# Design review: a nanobody against a SAF domain protein

The target is a SAF domain protein from Alteromonadales.

Target sequence: MSEIILINNEDNVLICCSPLKKGQEISIDSVKYKLESDLDIGHKIARKALSKGDKVIKYGVSIGSMLSDTEIGQHVHLHNMKSDYISSHTRQSKVGEA

Starting nanobody, numbered sequentially along the chain: QVQLQESGGGLVQAGGSLRLSCKASGITISTYFMTWYRQAPGKERELVALIKPDGRANTVDSVKGRFTISRDNVQNTVYLEMNNLKPEDTAVYYCNALLVSLVISYWGQGTQVTVSS

Predicted starting complex, target first:
């Protein structure tokens, strides 16, 4: 049973669907990688090498941008990406997410 | 034709409980990763809980001990039982069915949950 899932073929991140441990071997597009940190369910893993400024694609839509370069299999979160979601203090849902 | 229909959302006071349902048609849920996601205003959609084809379930830490995902394969329905609700649980909740082998997923239209303080 898969421990990480690809939700949309356009995504450049994978989603943890089980708790994963540092050093655990995972398979990304048939290539094996070892995790560099513990990851909880719902966290993102880079599916491709990502460069600073690259869009983070999840569910087939951009959810943010990379703040630094990241290799395949590395954690993608607030330490290395930013949300492009809210630019104002007004609380609103963005149109276009399914 | 595949459809996922969420229901059971509404307005509830903090500390209250709700049970969400996701009735599926056009697929057999037992062969899919069935997942609840939520999206609060101004935030990205986030995974809340999932149940795998083999029946194993997981929830994110922020709702652990409060939310329980389950399914009824006979009724072809997935549930999210939400207890001890907090204002930060306010969101539109979406049901998702993912066929991992083909990367085919379906989304429901969502059901609003509003938790007042």
């Amino acid at each position: 049973m898969s421990e990480i899932i690809l939700i949309n073929n356009e995504d450049n991140v994978l989603i943890c669907c089980s708790p994963l441990k540092k050093g655990q071997e995972i398979s990304i597009d048939s290539v094996k990688y070892k995790l560099e940190s513990d990851l909880d369910i719902g966290h993102k893993i880079a599916r491709k090498a990502l460069s600073k400024g690259d869009k983070v694609i999840k569910y087939g839509v951009s959810i943010g941008s990379m703040l630094s370069d990241t290799e395949i299999g590395q954690h993608v979160h607030l330490h290395n990406m930013k949300s492009d979601y809210i630019s104002s203090h007004t609380r609103q849902s963005k149109v276009g997410e399914a | 034709q595949v459809q996922l229909q969420e229901s059971g959302g509404g307005l509830v006071q903090a500390g209250g409980s709700l049970r969400l349902s996701c009735k599926a048609s056009g697929i057999t849920i037992s062969t899919y990763f069935m997942t609840w996601y939520r999206q609060a205003p101004g935030k990205e959609r986030e995974l809340v809980a999932l149940i795998k084809p083999d029946g194993r379930a997981n929830t994110v830490d922020s709702v652990k001990g409060r939310f329980t995902i389950s399914r009824d394969n006979v009724q072809n329905t997935v549930y999210l039982e939400m207890n001890n609700l907090k204002p930060e649980d306010t969101a539109v909740y979406y049901c998702n069915a993912l066929l991992v082998s083909l990367v085919i997923s379906y989304w429901g239209q969502g059901t609003q949950v509003t938790v007042s303080s």

All structures and binding outcomes here are computed predictions, not measurements.

## 1. K52L

With K52L, the binder is predicted to end up binding far worse. In CDR2, K52 lies against target M1, forms a salt bridge with target E3 and hydrogen-bonds to target S18. Leucine can make neither polar interaction, which probably explains why the variant cannot be placed reliably on the target.

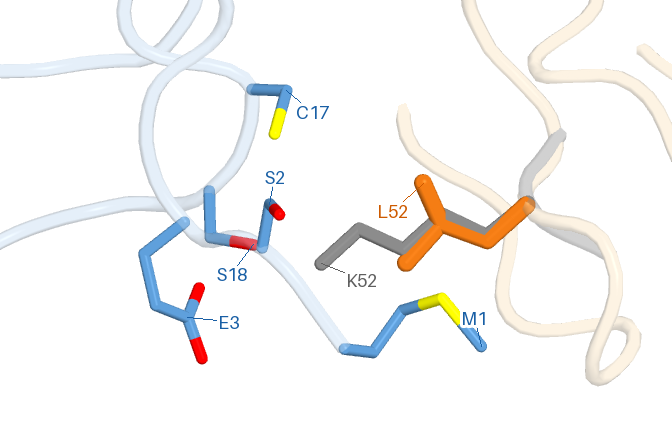
K52L laid onto the earlier pose, with the old side chain gray, the new one orange and target residues, including M1, E3 and S18, blue. These views use one predicted model apiece and draw its polar contacts as dashes; the discussion ignores those that don't recur across predictions.

## 2. L50I/R56V

L50I/R56V gives a binder predicted to be tighter than the running best, and both CDR2 substitutions carry forward. L50 contacts target C17 and I41, whereas I50, still hydrophobic but branched nearer the backbone, keeps only C17. Neither residue at position 56 engages the target steadily. The contacts do not explain the gain, and neither substitution can be credited alone.

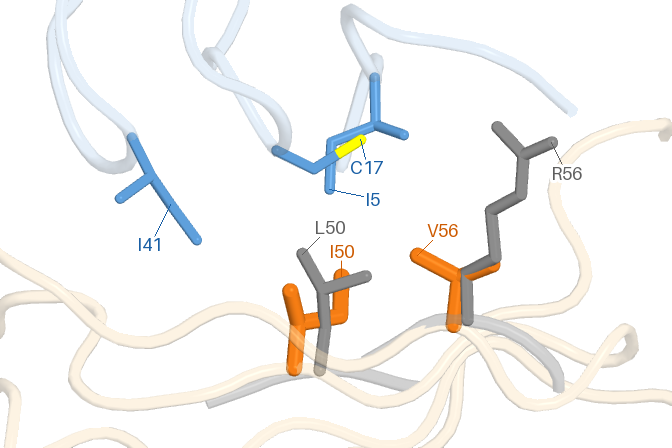
L50I/R56V with target I5, C17 and I41.

## 3. D54V/L98H

For the binder carrying D54V/L98H, predicted association is disfavored relative to the running best. V54 keeps the contact with target M1, but binder P53 loses its own. In CDR3, L98 rests against target I5 and I7; histidine keeps I7, gives up I5 and hydrogen-bonds to the backbone of target L6. That bond may be a poor exchange for hydrophobic packing, though either substitution could be responsible.

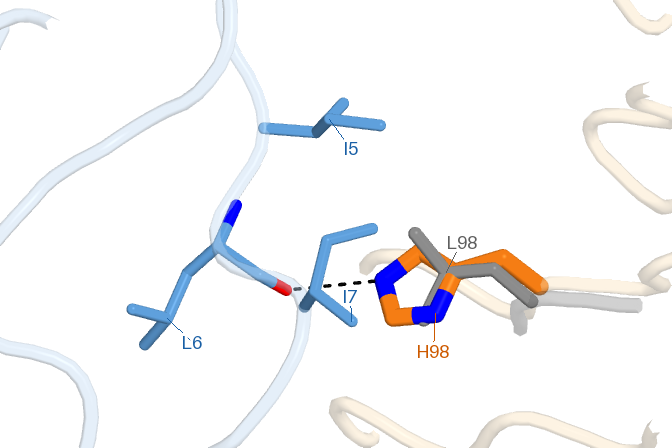
L98H with target I5, L6 and I7.

## 4. D54S/S105D

Versus the running best, D54S/S105D is predicted to bind far worse. Beforehand, D54 contacts target M1 and S105, in CDR3, grazes target I7; afterwards, no dependable binding arrangement emerges. A carboxylate beside a hydrophobic isoleucine may be costly, but its effect cannot be separated from that of D54S.

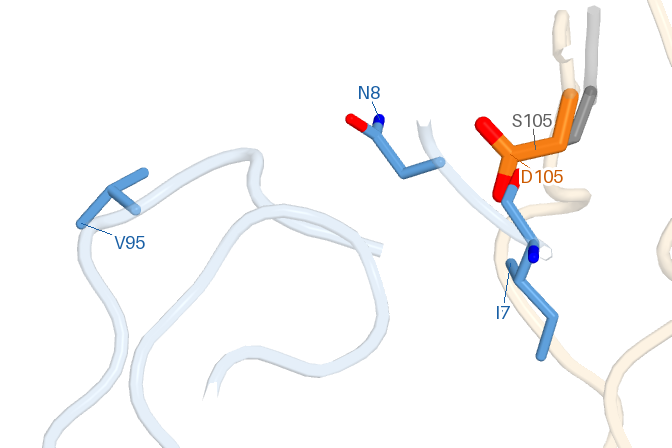
S105D with target I7 and N8.

## 5. D54N/L98F

As for D54N/L98F, modelled binding ends up far weaker. The pose becomes uncertain, leaving no clear replacement for the contacts of D54 with target M1 or of L98 with target I5 and I7. Asparagine preserves the size of aspartate, so crowding by the larger phenylalanine is the likelier, though unproven, cause.

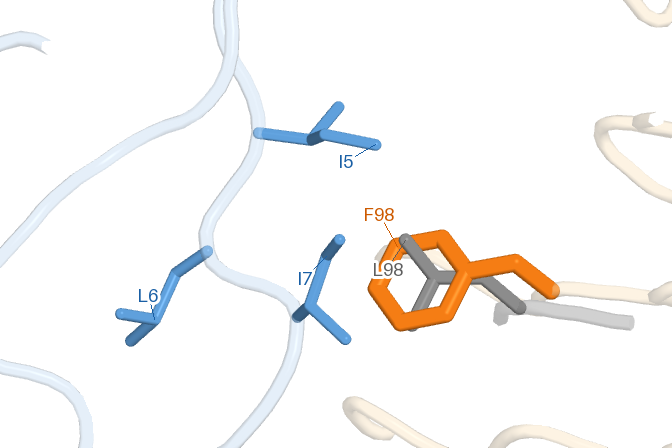
L98F with target I5, L6 and I7.

## 6. N58I/L98W

The next variant is N58I/L98W, predicted to be a far looser binder than the running best, with no well-defined pose. In CDR2, N58 hydrogen-bonds to the backbone of target C17, which an isoleucine side chain cannot do. Tryptophan also puts a broad ring system where L98 fits against target I5 and I7. Either change could disrupt the interface.

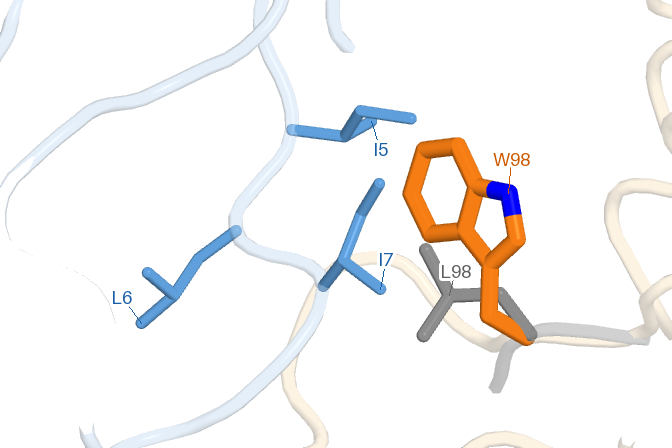
L98W laid onto the earlier pose, with target I5, L6 and I7.

## 7. N58K

With N58K, computed association is strongly disfavored relative to the running best. The hydrogen bond to the target C17 backbone disappears, and the lysine only brushes target C17, S18, P19 and I41. The binder shifts, and its D54 loses target M1. This lone substitution suggests that the short amide helps position CDR2 in a way a long, charged side chain cannot.

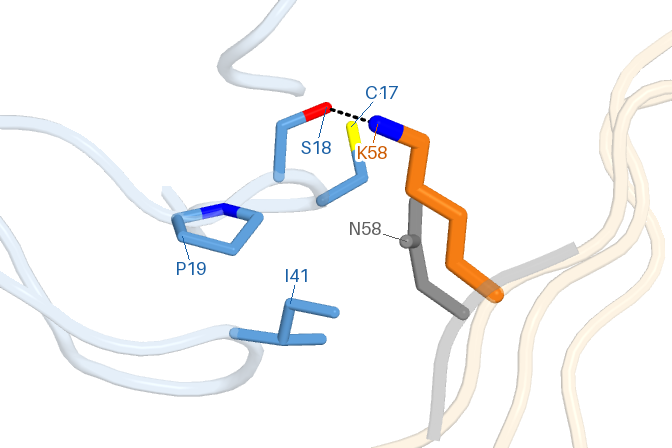
N58K with target C17, S18, P19 and I41.

## 8. V103F

Against the running best, V103F is expected to bind far worse. In CDR3, V103 nestles against the target loop at L6, N8 and N9. With phenylalanine, the binder has no trustworthy placement, suggesting that this spot is fitted to the compact shape of valine.

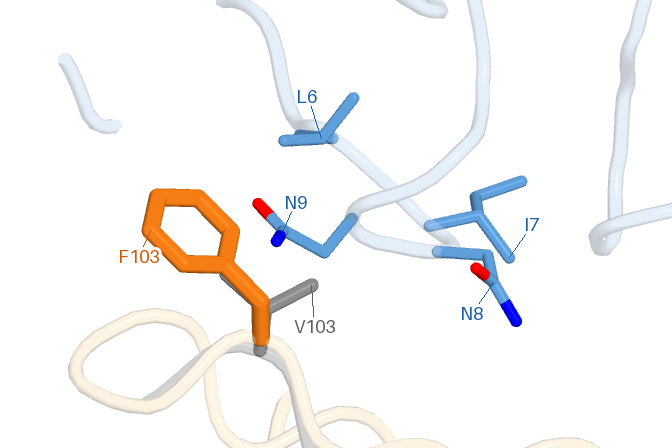
V103F with target L6, I7, N8 and N9.

## 9. T59F/V103E

With T59F/V103E, predicted binding ends up far worse and the pose is unresolved. T59, in CDR2, only skims target I41, while V103 sits closely against target L6, N8 and N9. Partly burying a glutamate there could be costly, although the added bulk at position 59 may contribute.

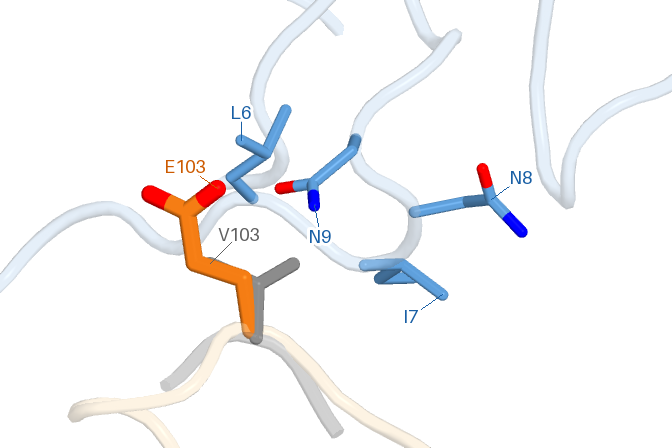
V103E with target L6, I7, N8 and N9.

## 10. N58K/V103I

N58K/V103I yields a binder modelled as far looser than the running best. It alters both the bond to the target C17 backbone and the packing against target L6, N8 and N9, and no reliable pose remains. N58K is already very damaging alone, so this says little about isoleucine at position 103.

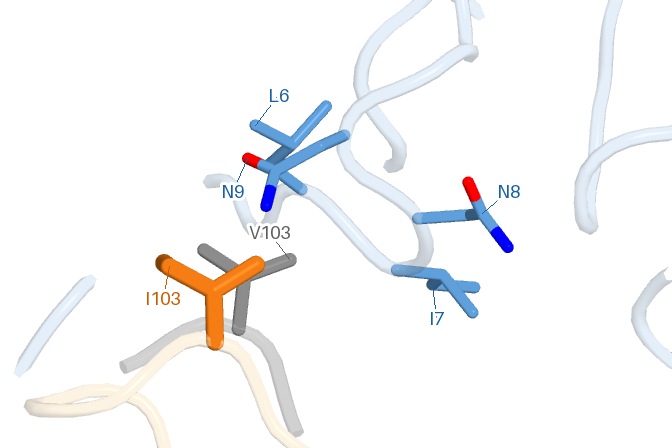
V103I laid onto the earlier pose, with target L6, I7, N8 and N9.

## 11. P53Q/D54N

For the binder carrying P53Q/D54N, predicted association is favored over the running best, and both substitutions are kept. Both positions lose steady contact with target M1, and binder F33 trades target M1 for S2. These contacts do not account for the gain, though replacing proline may let CDR2 relax. The tolerance of D54N here also points toward L98F as the problem in variant 5.

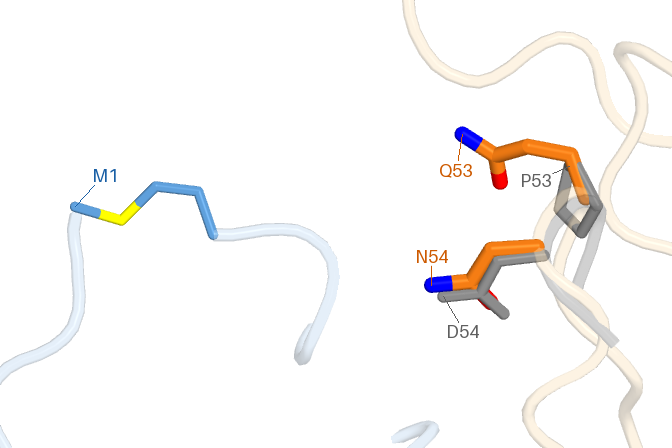
P53Q/D54N with target M1.

## 12. F33Y

Versus the running best, F33Y is predicted to bind better, and it carries forward. In CDR1, F33 lies against target S2 and I5. Tyrosine keeps I5, reaches target M1 and hydrogen-bonds to the backbone of target S2. Binder K52, Q53 and N54 also gain contact with M1. The added hydroxyl plausibly holds the target's N-terminus where CDR2 can close around it.

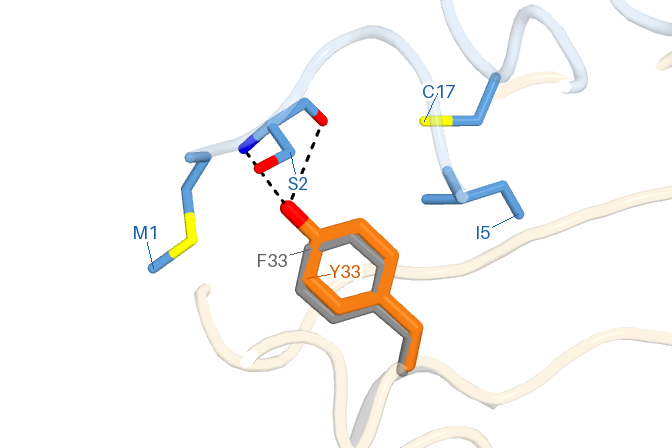
F33Y with target M1, S2, I5 and C17.

## 13. N54D

As for N54D, the binder is expected to bind about as well as before, so the running best keeps N54. Both side chains contact target M1, and the charge seems to matter little. This hints that P53Q drives the gain in variant 11, although that comparison lacks Y33.

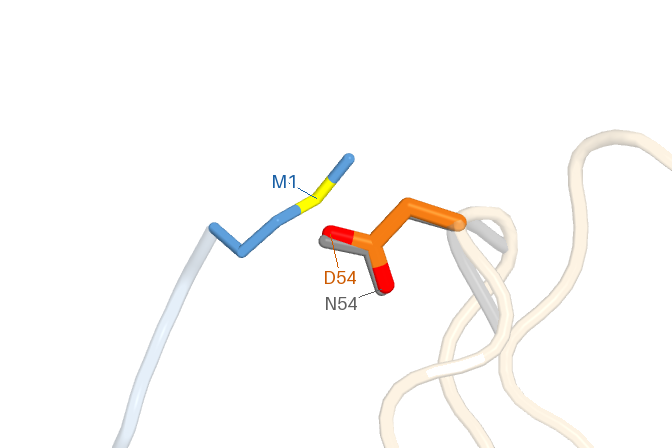
N54D with target M1.

## 14. I50Y/Q53V

I50Y/Q53V produces a binder predicted to be far looser than the running best. I50 contacts target C17 and Q53 contacts target M1, but the variant settles into no clear arrangement. Tyrosine may be too large for a site that accepts leucine and isoleucine, or valine may distort CDR2.

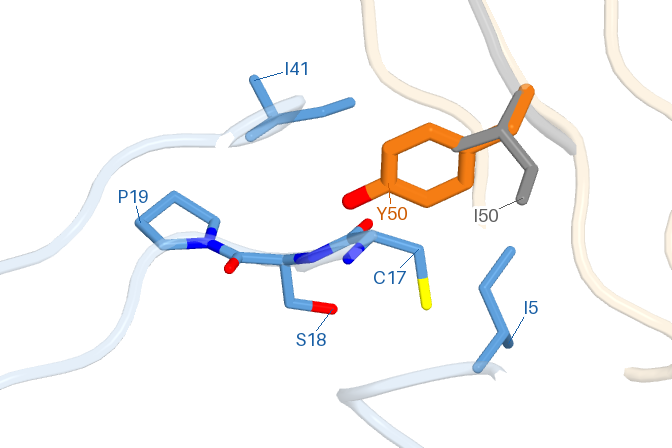
I50Y laid onto the earlier pose, with target I5, C17, S18, P19 and I41.

## 15. V100N

With V100N, modelled association is strongly disfavored relative to the running best. In CDR3, V100 has only glancing contact with target S2 and I5; asparagine is similarly peripheral and also grazes target L6. Binder S105 gains a hydrogen bond to the target I7 backbone, while K52 loses target M1. These modest changes hardly explain so large a loss, though a polar amide may be unwelcome beside target I5.

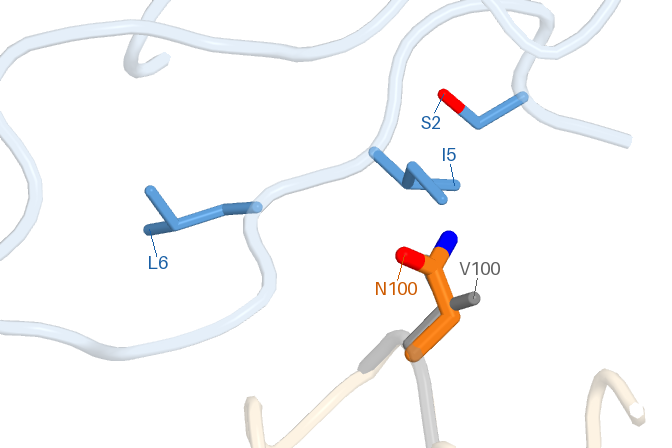
V100N with target S2, I5 and L6.

## 16. N58M/L98V

Compared with the running best, N58M/L98V is predicted to bind worse. Methionine exchanges the bond to the target C17 backbone for packing against target S18, P19 and I41. The shorter V98 retains target I7 but no longer reaches I5. Binder L47 gains contact with target G42, and K52 now meets target C17 and bonds to its backbone. These additions apparently fail to offset the losses.

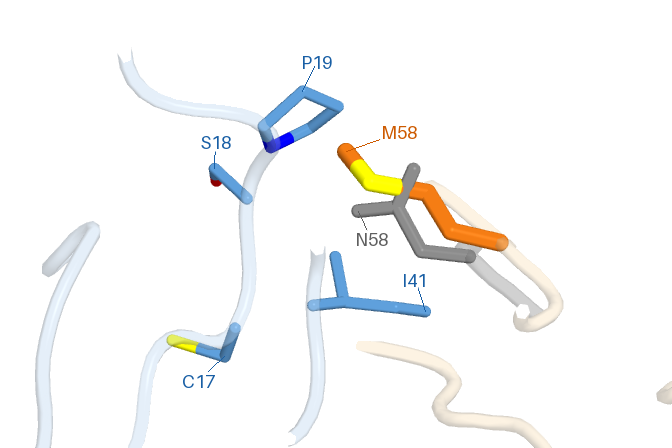
N58M with target C17, S18, P19 and I41.

## 17. K52N/S105D

With K52N/S105D, computed binding ends up far worse. In the running best, K52 contacts target M1 and hydrogen-bonds to target S18 and the S2 backbone; the shorter asparagine merely brushes M1. D105, like serine, only skims target I7.

The binder moves: its Y33 and Q53 lose target M1 and its E44 loses target I63, while its L47 and N58 pick up target G42 and I41, respectively. Losing the lysine's reach is a plausible cause, consistent with variant 1, but S105D may share the blame.

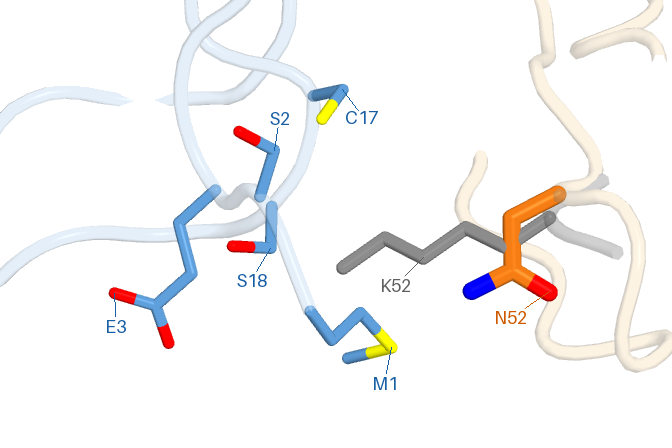
K52N with target M1, S2, E3, C17 and S18.

## 18. Y33F/N58S

Y33F/N58S gives a binder predicted to be far looser than the running best. F33 rests against target S2 and I5 but loses the S2 backbone bond, and both it and Q53 lose target M1. Serine, probably too short to keep the bond that N58 makes to the target backbone, only grazes target C17 and I41. Variant 12 suggests that Y33F carries part of the cost; the share of N58S is unknown.

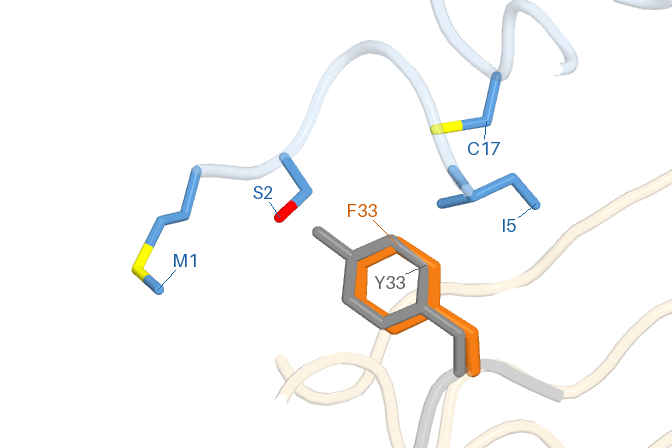
Y33F with target M1, S2, I5 and C17.

## What this target wants from a binder

The best design is variant 12, carrying F33Y/L50I/P53Q/D54N/R56V. It has a confidently modelled interface and is predicted to bind far better than the start.

Final sequence: QVQLQESGGGLVQAGGSLRLSCKASGITISTYYMTWYRQAPGKERELVAIIKQNGVANTVDSVKGRFTISRDNVQNTVYLEMNNLKPEDTAVYYCNALLVSLVISYWGQGTQVTVSS

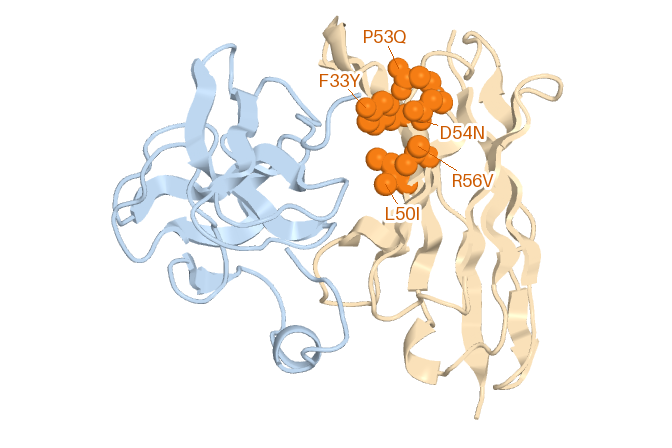
The final complex, with the target pale blue, the binder pale orange and side chains that differ from the start as orange spheres.

The predictions favor hydrogen bonds to the target's exposed loop backbone: tyrosine at binder position 33 and lysine at 52 for target S2, and asparagine at 58 for target C17. The lysine also bonds to target S18. Q53 and either asparagine or aspartate at 54 help enclose target M1.

For packing, they favor modest aliphatic side chains: I50 against target C17, L98 against target I5 and I7, V103 against target L6, N8 and N9, and V100 near target I5. V56 comes with I50 and has no demonstrated role of its own.

The framework also carries the interface, although no variant tests it. Binder Y37, R45 and W107 surround target Y59, L47 and V60 meet target I41, and E44 forms a salt bridge with target K58.

The predictions argue against replacing binder K52 or N58, or introducing phenylalanine at 103 or asparagine at 100. Aromatic rings at 50 or 98 and acidic residues at 103 or 105 also look unfavorable, though that evidence comes only from paired substitutions.